The starting design is a 125-residue nanobody (VHH) set against a DUF2442 domain-containing protein. How it sits is uncertain: the prediction cannot place it on the target with confidence, so it has no dependable contacts to describe.

Target sequence, possibly one domain of the full protein: MGKEGDLRVWHIPQVPMKAFYVEVKSIEEAIKILNVLANYDDFEFINKVKPDYSNVQGLERWENGGWIEWEDENYNSILEVIDEAE

Starting nanobody: QVQLQESGGGLVQAGGSLRLSCTTSGFLSRRSLISWFRQAPGEEREFVGEISVGNDKIMYADSVKGRFTISRDNAKNTFYLQMNSLKTEDTAVYYCARILRGVYPSKVNSPSTPWGQGTQVTVSS

All structures and outcomes are computed rather than measured, with each effect resting on how a structure prediction model scores the interface. Residues are numbered sequentially along each chain, not by an antibody scheme. Each trial makes one swap in the working design, meaning the highest-ranked version so far, and is compared with it.

## Trial 1: Tyr104→Pro

The binder swap Tyr104→Pro, in CDR3, ranks lower than the starting design and is dropped. Proline removes a large aromatic side chain and restricts the backbone, either of which could change how the loop meets the target. Neither version is placed reliably, so contacts cannot tell us which matters.

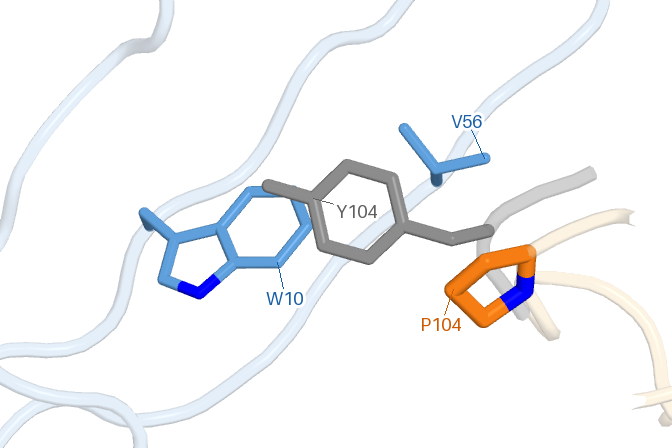
Tyr104→Pro, with the old side chain in gray, the new one in orange, and target Trp10 and Val56 in blue. Each close-up shows one of several predicted models, with close polar atoms joined by dashes; the text goes by what most predictions agree on, which may be fewer bonds.

## Trial 2: Arg31→Gln

Arg31→Gln, in CDR1, is predicted to weaken binding, so arginine stays. Glutamine can still form hydrogen bonds, but it is shorter and uncharged. Reach or positive charge may count here, although the docking is too uncertain, before and after, to identify a lost interaction.

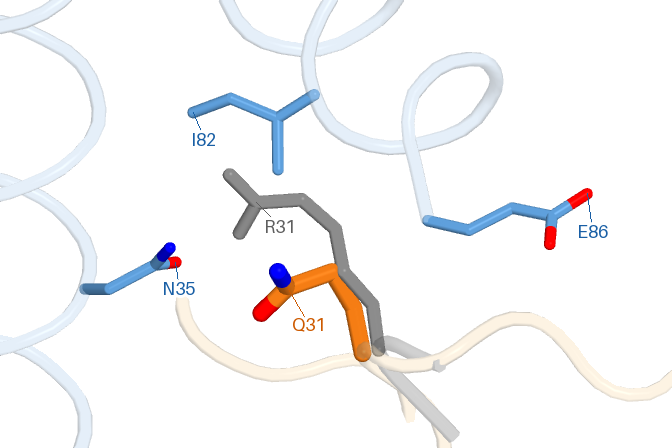
Arg31→Gln near target Asn35, Ile82 and Glu86, with the old binder overlaid on the new pose.

## Trial 3: Arg31→Phe

With Arg31→Phe, the design is inferior by the score and is set aside. This trades a flexible, charged CDR1 side chain for a hydrophobic ring. The pose remains unresolved, and the most we can infer is that nonpolar bulk does not replace what arginine offers.

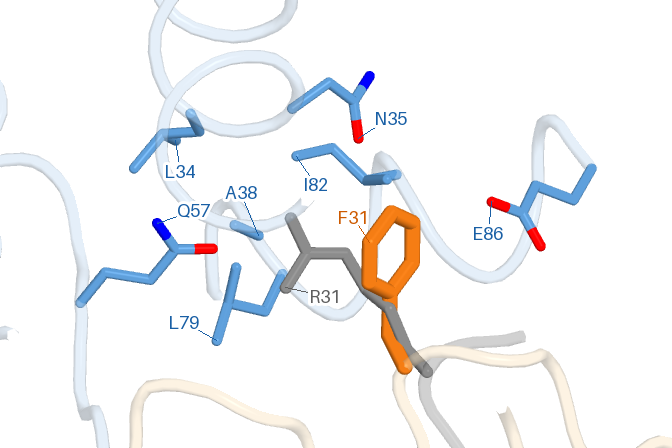
Arg31→Phe among target residues including Asn35, Ala38, Leu79 and Ile82.

## Trial 4: Lys57→Trp

Lys57→Trp, in CDR2, ranks lower, leaving the working design unchanged. Tryptophan removes the charge and brings a broad, rigid double ring that may be hard to accommodate. With no trustworthy placement for either version, that is only a guess.

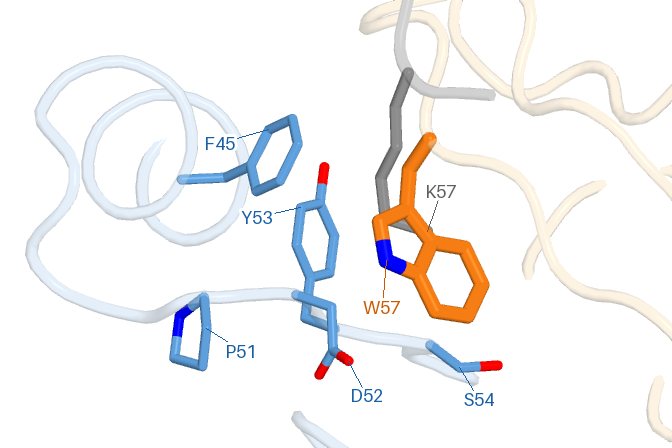
Lys57→Trp with the surrounding target residues, including Phe45, Asp52 and Tyr53.

## Trial 5: Arg101→Tyr

The CDR3 swap Arg101→Tyr leaves the ranking about the same. The arginine had no reliable contacts to compare, whereas the tyrosine rests against Asn55 in a target loop. An aromatic ring can lie comfortably against an amide, but this contact brings no clear net advantage, and binder Arg101 is kept.

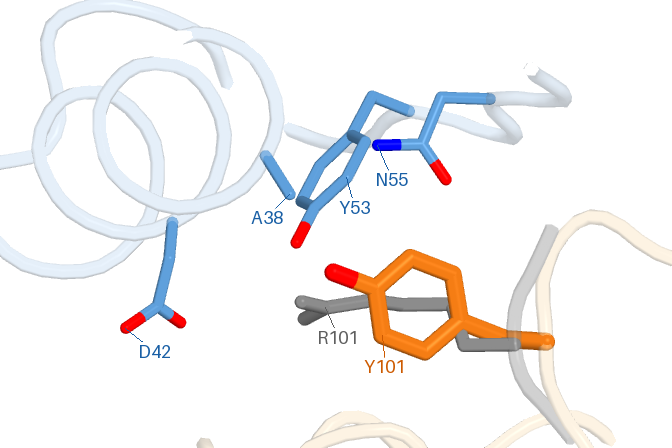
Arg101→Tyr alongside target Ala38, Asp42, Tyr53 and Asn55.

## Trial 6: Arg31→Asn

Arg31→Asn is predicted to weaken binding and is not carried forward. Asparagine puts a neutral amide in CDR1 on an even shorter stalk than glutamine. The result fits a preference for length or charge, though the binder's position is again too doubtful to check this.

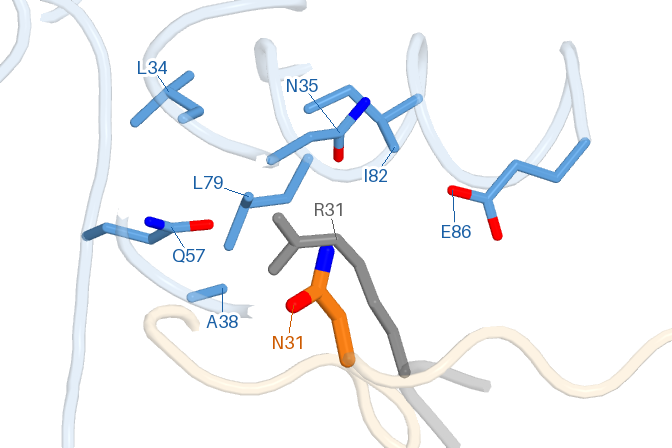
Arg31→Asn, with target Asn35, Ile82 and Glu86 among the residues drawn.

## Trial 7: Tyr104→Phe

Tyr104→Phe is inferior by the score, so the starting design stands. Only the hydroxyl is removed from this CDR3 residue, leaving a less polar ring of nearly the same size. Neither form docks convincingly, and contacts offer no explanation.

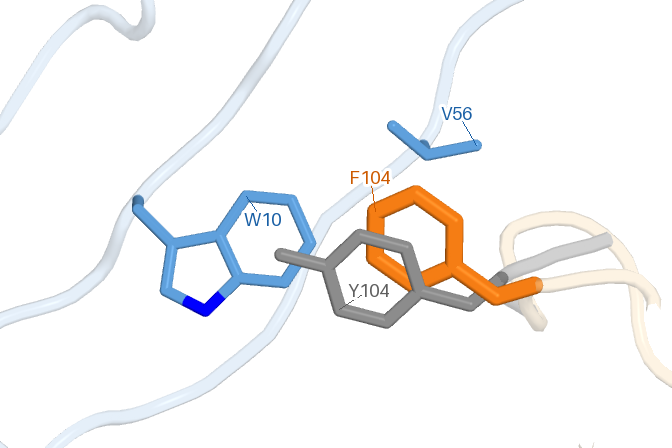
Tyr104→Phe beside target Trp10 and Val56.

## Trial 8: Arg31→Tyr

The Arg31→Tyr variant ranks lower and is discarded. Its pose is as unsettled as its parent's. Tyrosine combines a ring with a hydrogen-bonding group, yet it falls short as the amides and phenylalanine do. All of these remove a positive charge, a plausible shared cost against a target rich in acidic residues.

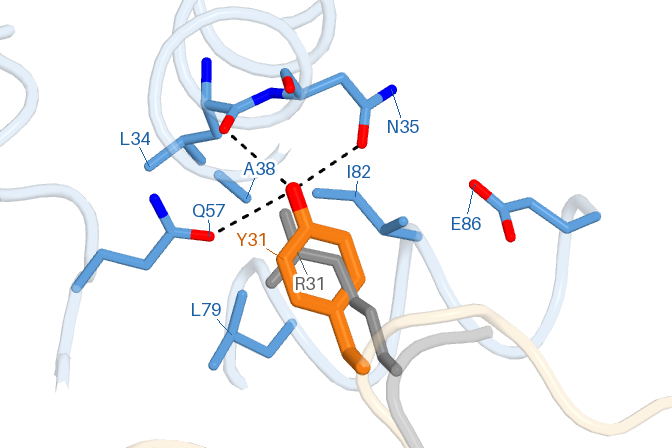
Arg31→Tyr amid target residues including Leu34, Asn35, Ile82 and Glu86.

## Trial 9: Gly102→Asp

Gly102→Asp, in CDR3, is predicted to weaken binding, and glycine remains. Aspartate adds bulk and negative charge while narrowing the backbone shapes available to the loop. Without a dependable pose on either side of the swap, these effects cannot be separated.

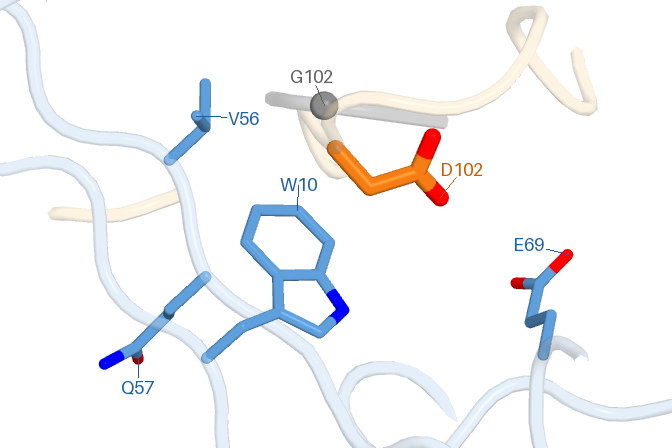
Gly102→Asp with target Trp10, Val56, Gln57 and Glu69, the old binder superimposed on the new pose.

## Trial 10: Gly102→Gln

Gly102→Gln ranks lower and is also dropped. The placement is still uncertain, but glutamine is neutral, so charge alone cannot account for both results at this position. A reasonable inference is that CDR3 benefits from glycine's small size or backbone freedom.

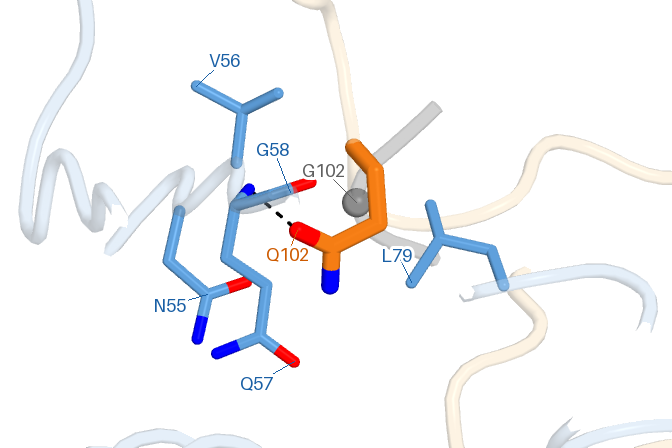
Gly102→Gln near target residues including Asn55, Val56 and Gln57.

## Trial 11: Ser52→Leu

Ser52→Leu, in CDR2, ranks higher and becomes the working design. The serine version had no settled position, while the leucine version is placed well enough to read its contacts. Binder Leu52 itself only grazes Asp42 on a target helix, which hardly explains the gain. The larger hydrophobic side chain may instead support the binder's own loops in a shape that suits the target.

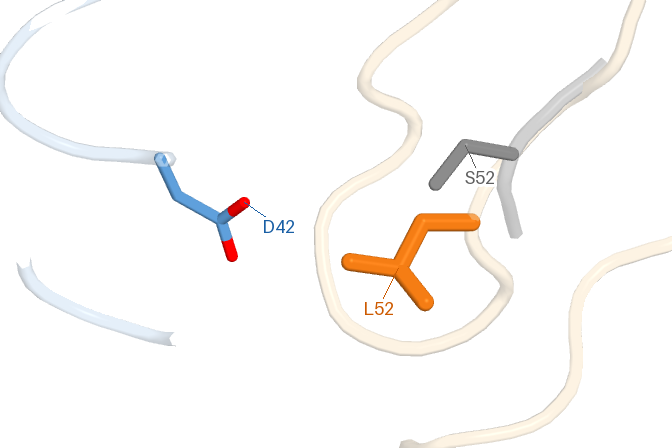
Ser52→Leu next to target Asp42.

## Trial 12: Lys57→His

Lys57→His comes out about level with the working design, so it is not adopted. Binder Lys57 lies against target Asp42, Phe45 and Tyr53 and forms a hydrogen bond to Tyr53. Histidine keeps only a glancing contact with Tyr53.

Losing so much contact at no clear cost suggests that lysine's interactions are worth little on balance. Partly burying a charged amine costs it favorable contact with water, which may offset its packing and hydrogen bond.

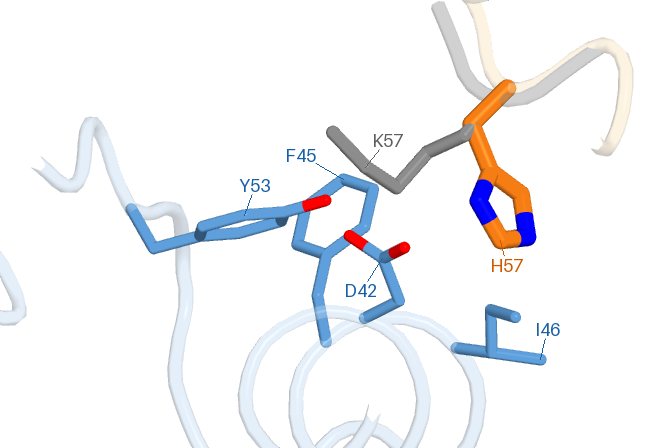
Lys57→His with target Asp42, Phe45, Ile46 and Tyr53.

## Trial 13: Lys57→Ile

Lys57→Ile is predicted to strengthen binding and joins Leu52 in the working design. Isoleucine gives up the hydrogen bond to target Tyr53 but preserves the packing against Asp42, Phe45 and Tyr53, and it also reaches Ile46.

Target Phe45 and Ile46 form a hydrophobic patch on the helix, a natural partner for a branched aliphatic side chain. Shape probably matters as well as charge removal, since histidine makes no headway and tryptophan ranks lower, albeit in the earlier Ser52 background.

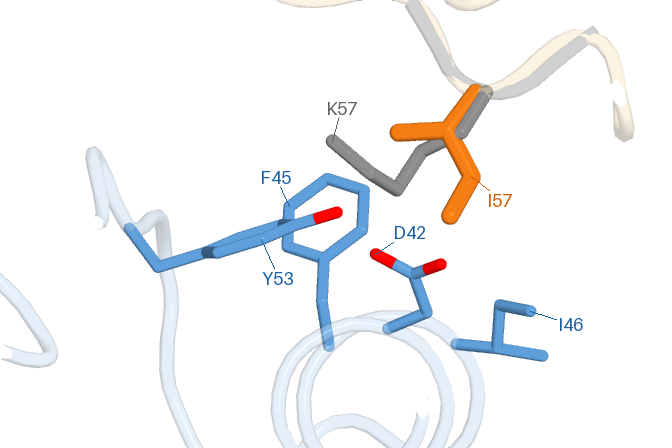
Lys57→Ile beside target Asp42, Phe45, Ile46 and Tyr53.

## Trial 14: Tyr104→Val

Tyr104→Val is superior by the score and is carried forward with Leu52 and Ile57. The tyrosine sits against Trp10 and Val56 on the target's strands, whereas valine just brushes them. Contacts also shift elsewhere: binder Met59 now meets target Asp52, binder Lys107 gains a salt bridge to target Glu80, and binder Leu100 leaves target Leu79.

The smaller residue may let the nanobody settle differently, trading local packing for interactions farther away. That would fit phenylalanine, which keeps the bulk, and proline, which is small but constrains the backbone. Both were tried before the CDR2 swaps were adopted, however, so the comparison is imperfect.

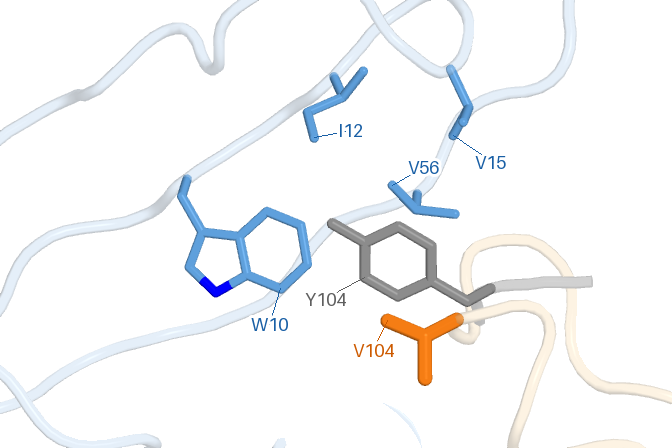
Tyr104→Val with target Trp10, Ile12, Val15 and Val56.

## Trial 15: Met59→Arg

Met59→Arg, in CDR2, makes no clear difference to the ranking, and methionine is retained. Binder Met59 nestles against target Phe45, Asp52 and Tyr53. Arginine keeps contact with both rings, forms a salt bridge with Asp52 and makes a hydrogen bond to the backbone of Tyr53.

Both side chains are long enough to lie along the aromatic surface. Arginine's added polar interactions may simply repay the cost of taking charged groups out of water.

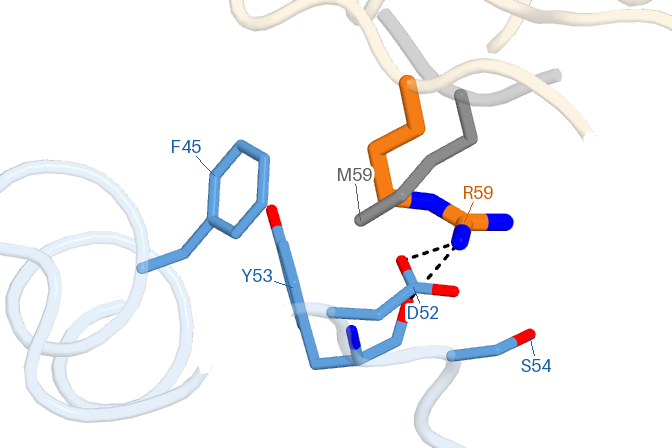
Met59→Arg alongside target Phe45, Asp52, Tyr53 and Ser54.

## Trial 16: Asn109→Leu

With Asn109→Leu, predicted binding is essentially unchanged, so the working design keeps asparagine. Neither side chain makes a lasting contact with the target from this CDR3 position. The extra hydrophobic surface presumably has no partner across the interface.

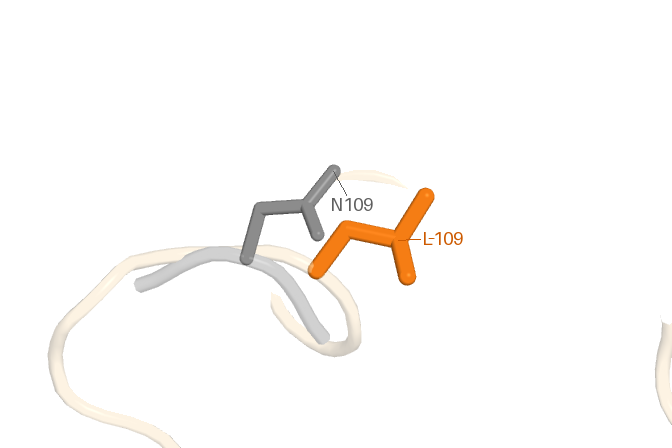
Asn109→Leu, with no target residue near enough to be drawn.

## Trial 17: Ile58→Tyr

Ile58→Tyr, in CDR2, ranks lower and is left behind. Both residues only skim target Phe45, but with tyrosine present, the neighboring binder Met59 loses its contact with target Asp52. Position 58 lies between two residues that do pack against the target, so the larger ring may disturb how that segment is presented.

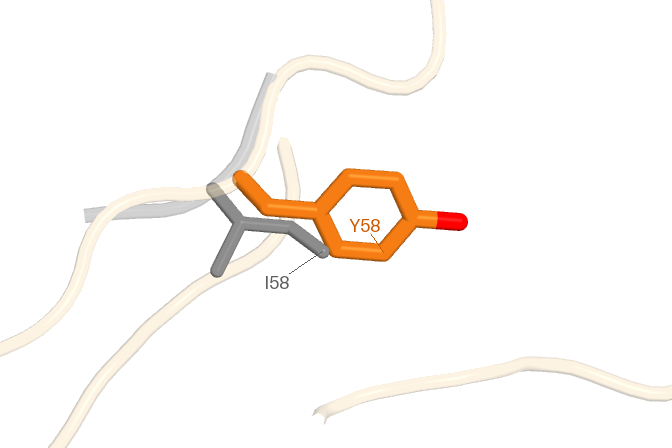
Ile58→Tyr, shown without target residues because none is within drawing range.

## Trial 18: Ser29→Asn

The CDR1 swap Ser29→Asn is inferior by the score, and serine stays. Binder Ser29 forms a hydrogen bond to target Asp83 and rests against Glu86. Asparagine keeps both interactions and adds a hydrogen bond to the Asp83 backbone, while binder Arg31 picks up contact with Glu86.

However, the backbone of binder Arg30 loses its hydrogen bond to target Glu86. Fitting the larger side chain may shift CDR1 enough to outweigh the new contacts.

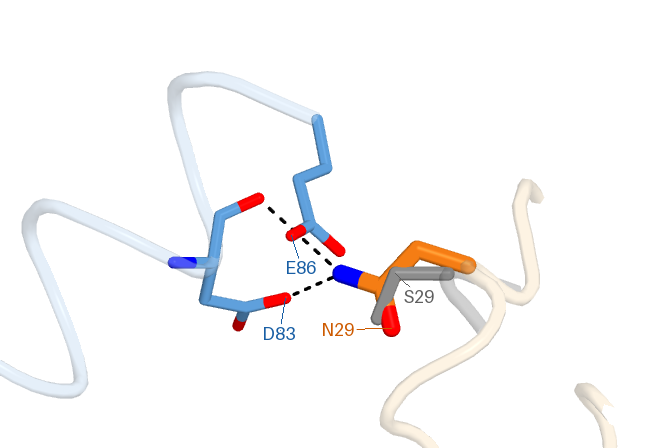
Ser29→Asn next to target Asp83 and Glu86.

## The final design and what the target favors

The best design overall carries Ser52→Leu/Lys57→Ile/Tyr104→Val. It ranks far higher than the start, and its interface is predicted with moderate confidence.

Final nanobody: QVQLQESGGGLVQAGGSLRLSCTTSGFLSRRSLISWFRQAPGEEREFVGEILVGNDIIMYADSVKGRFTISRDNAKNTFYLQMNSLKTEDTAVYYCARILRGVVPSKVNSPSTPWGQGTQVTVSS

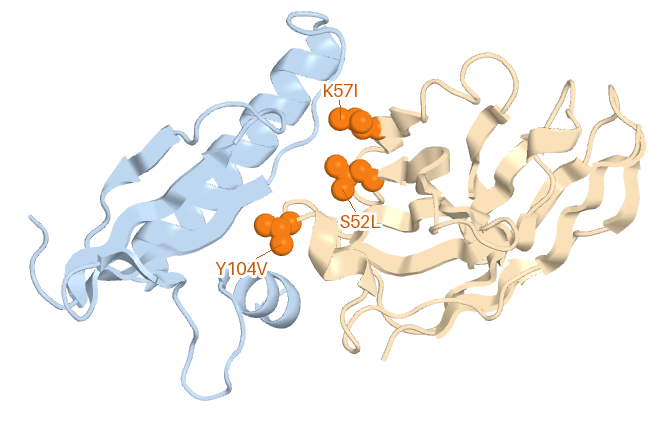
The whole final complex, with the target in pale blue, the binder in pale orange and the side chains that differ from the start as orange spheres.

The predictions favor a binder that pairs hydrophobic packing around target Phe45 with polar and positively charged partners for the acidic surface. In CDR2, Ile57 covers target Asp42, Phe45 and Ile46, while Met59 spans target Phe45, Asp52 and Tyr53. Position 57 does best with a branched aliphatic residue, and position 59 accepts the long side chain of either methionine or arginine. Target Asp42 also takes a hydrogen bond from binder Asn55 and a salt bridge from binder Arg101, which lies against target Ala38. Tyrosine at 101 ranks about equally in the starting background, so that charge may be replaceable.

Near the target's acidic C-terminal end, binder Arg98 and Lys107 form salt bridges with Asp83 and Glu80 respectively, and binder Leu100 rests against both acids. These binder positions, like Asn55, were never swapped, so their roles rest on modelled contacts alone. CDR1 adds hydrogen bonds from Ser29 to target Asp83, from the Arg30 backbone to target Glu86, and from Arg31 to target Asn35, with Arg31 also lying against target Ile82. Binder Gly102 makes a backbone-to-backbone hydrogen bond with target Gln57.

On the binder, the predictions therefore favor small, polar serine at 29, long, positive arginine at 31, leucine at 52, glycine at 102 and compact valine at 104. They argue against asparagine at 29, amides or aromatic rings at 31, tryptophan at 57, tyrosine at 58, an added side chain at 102, and proline or phenylalanine at 104.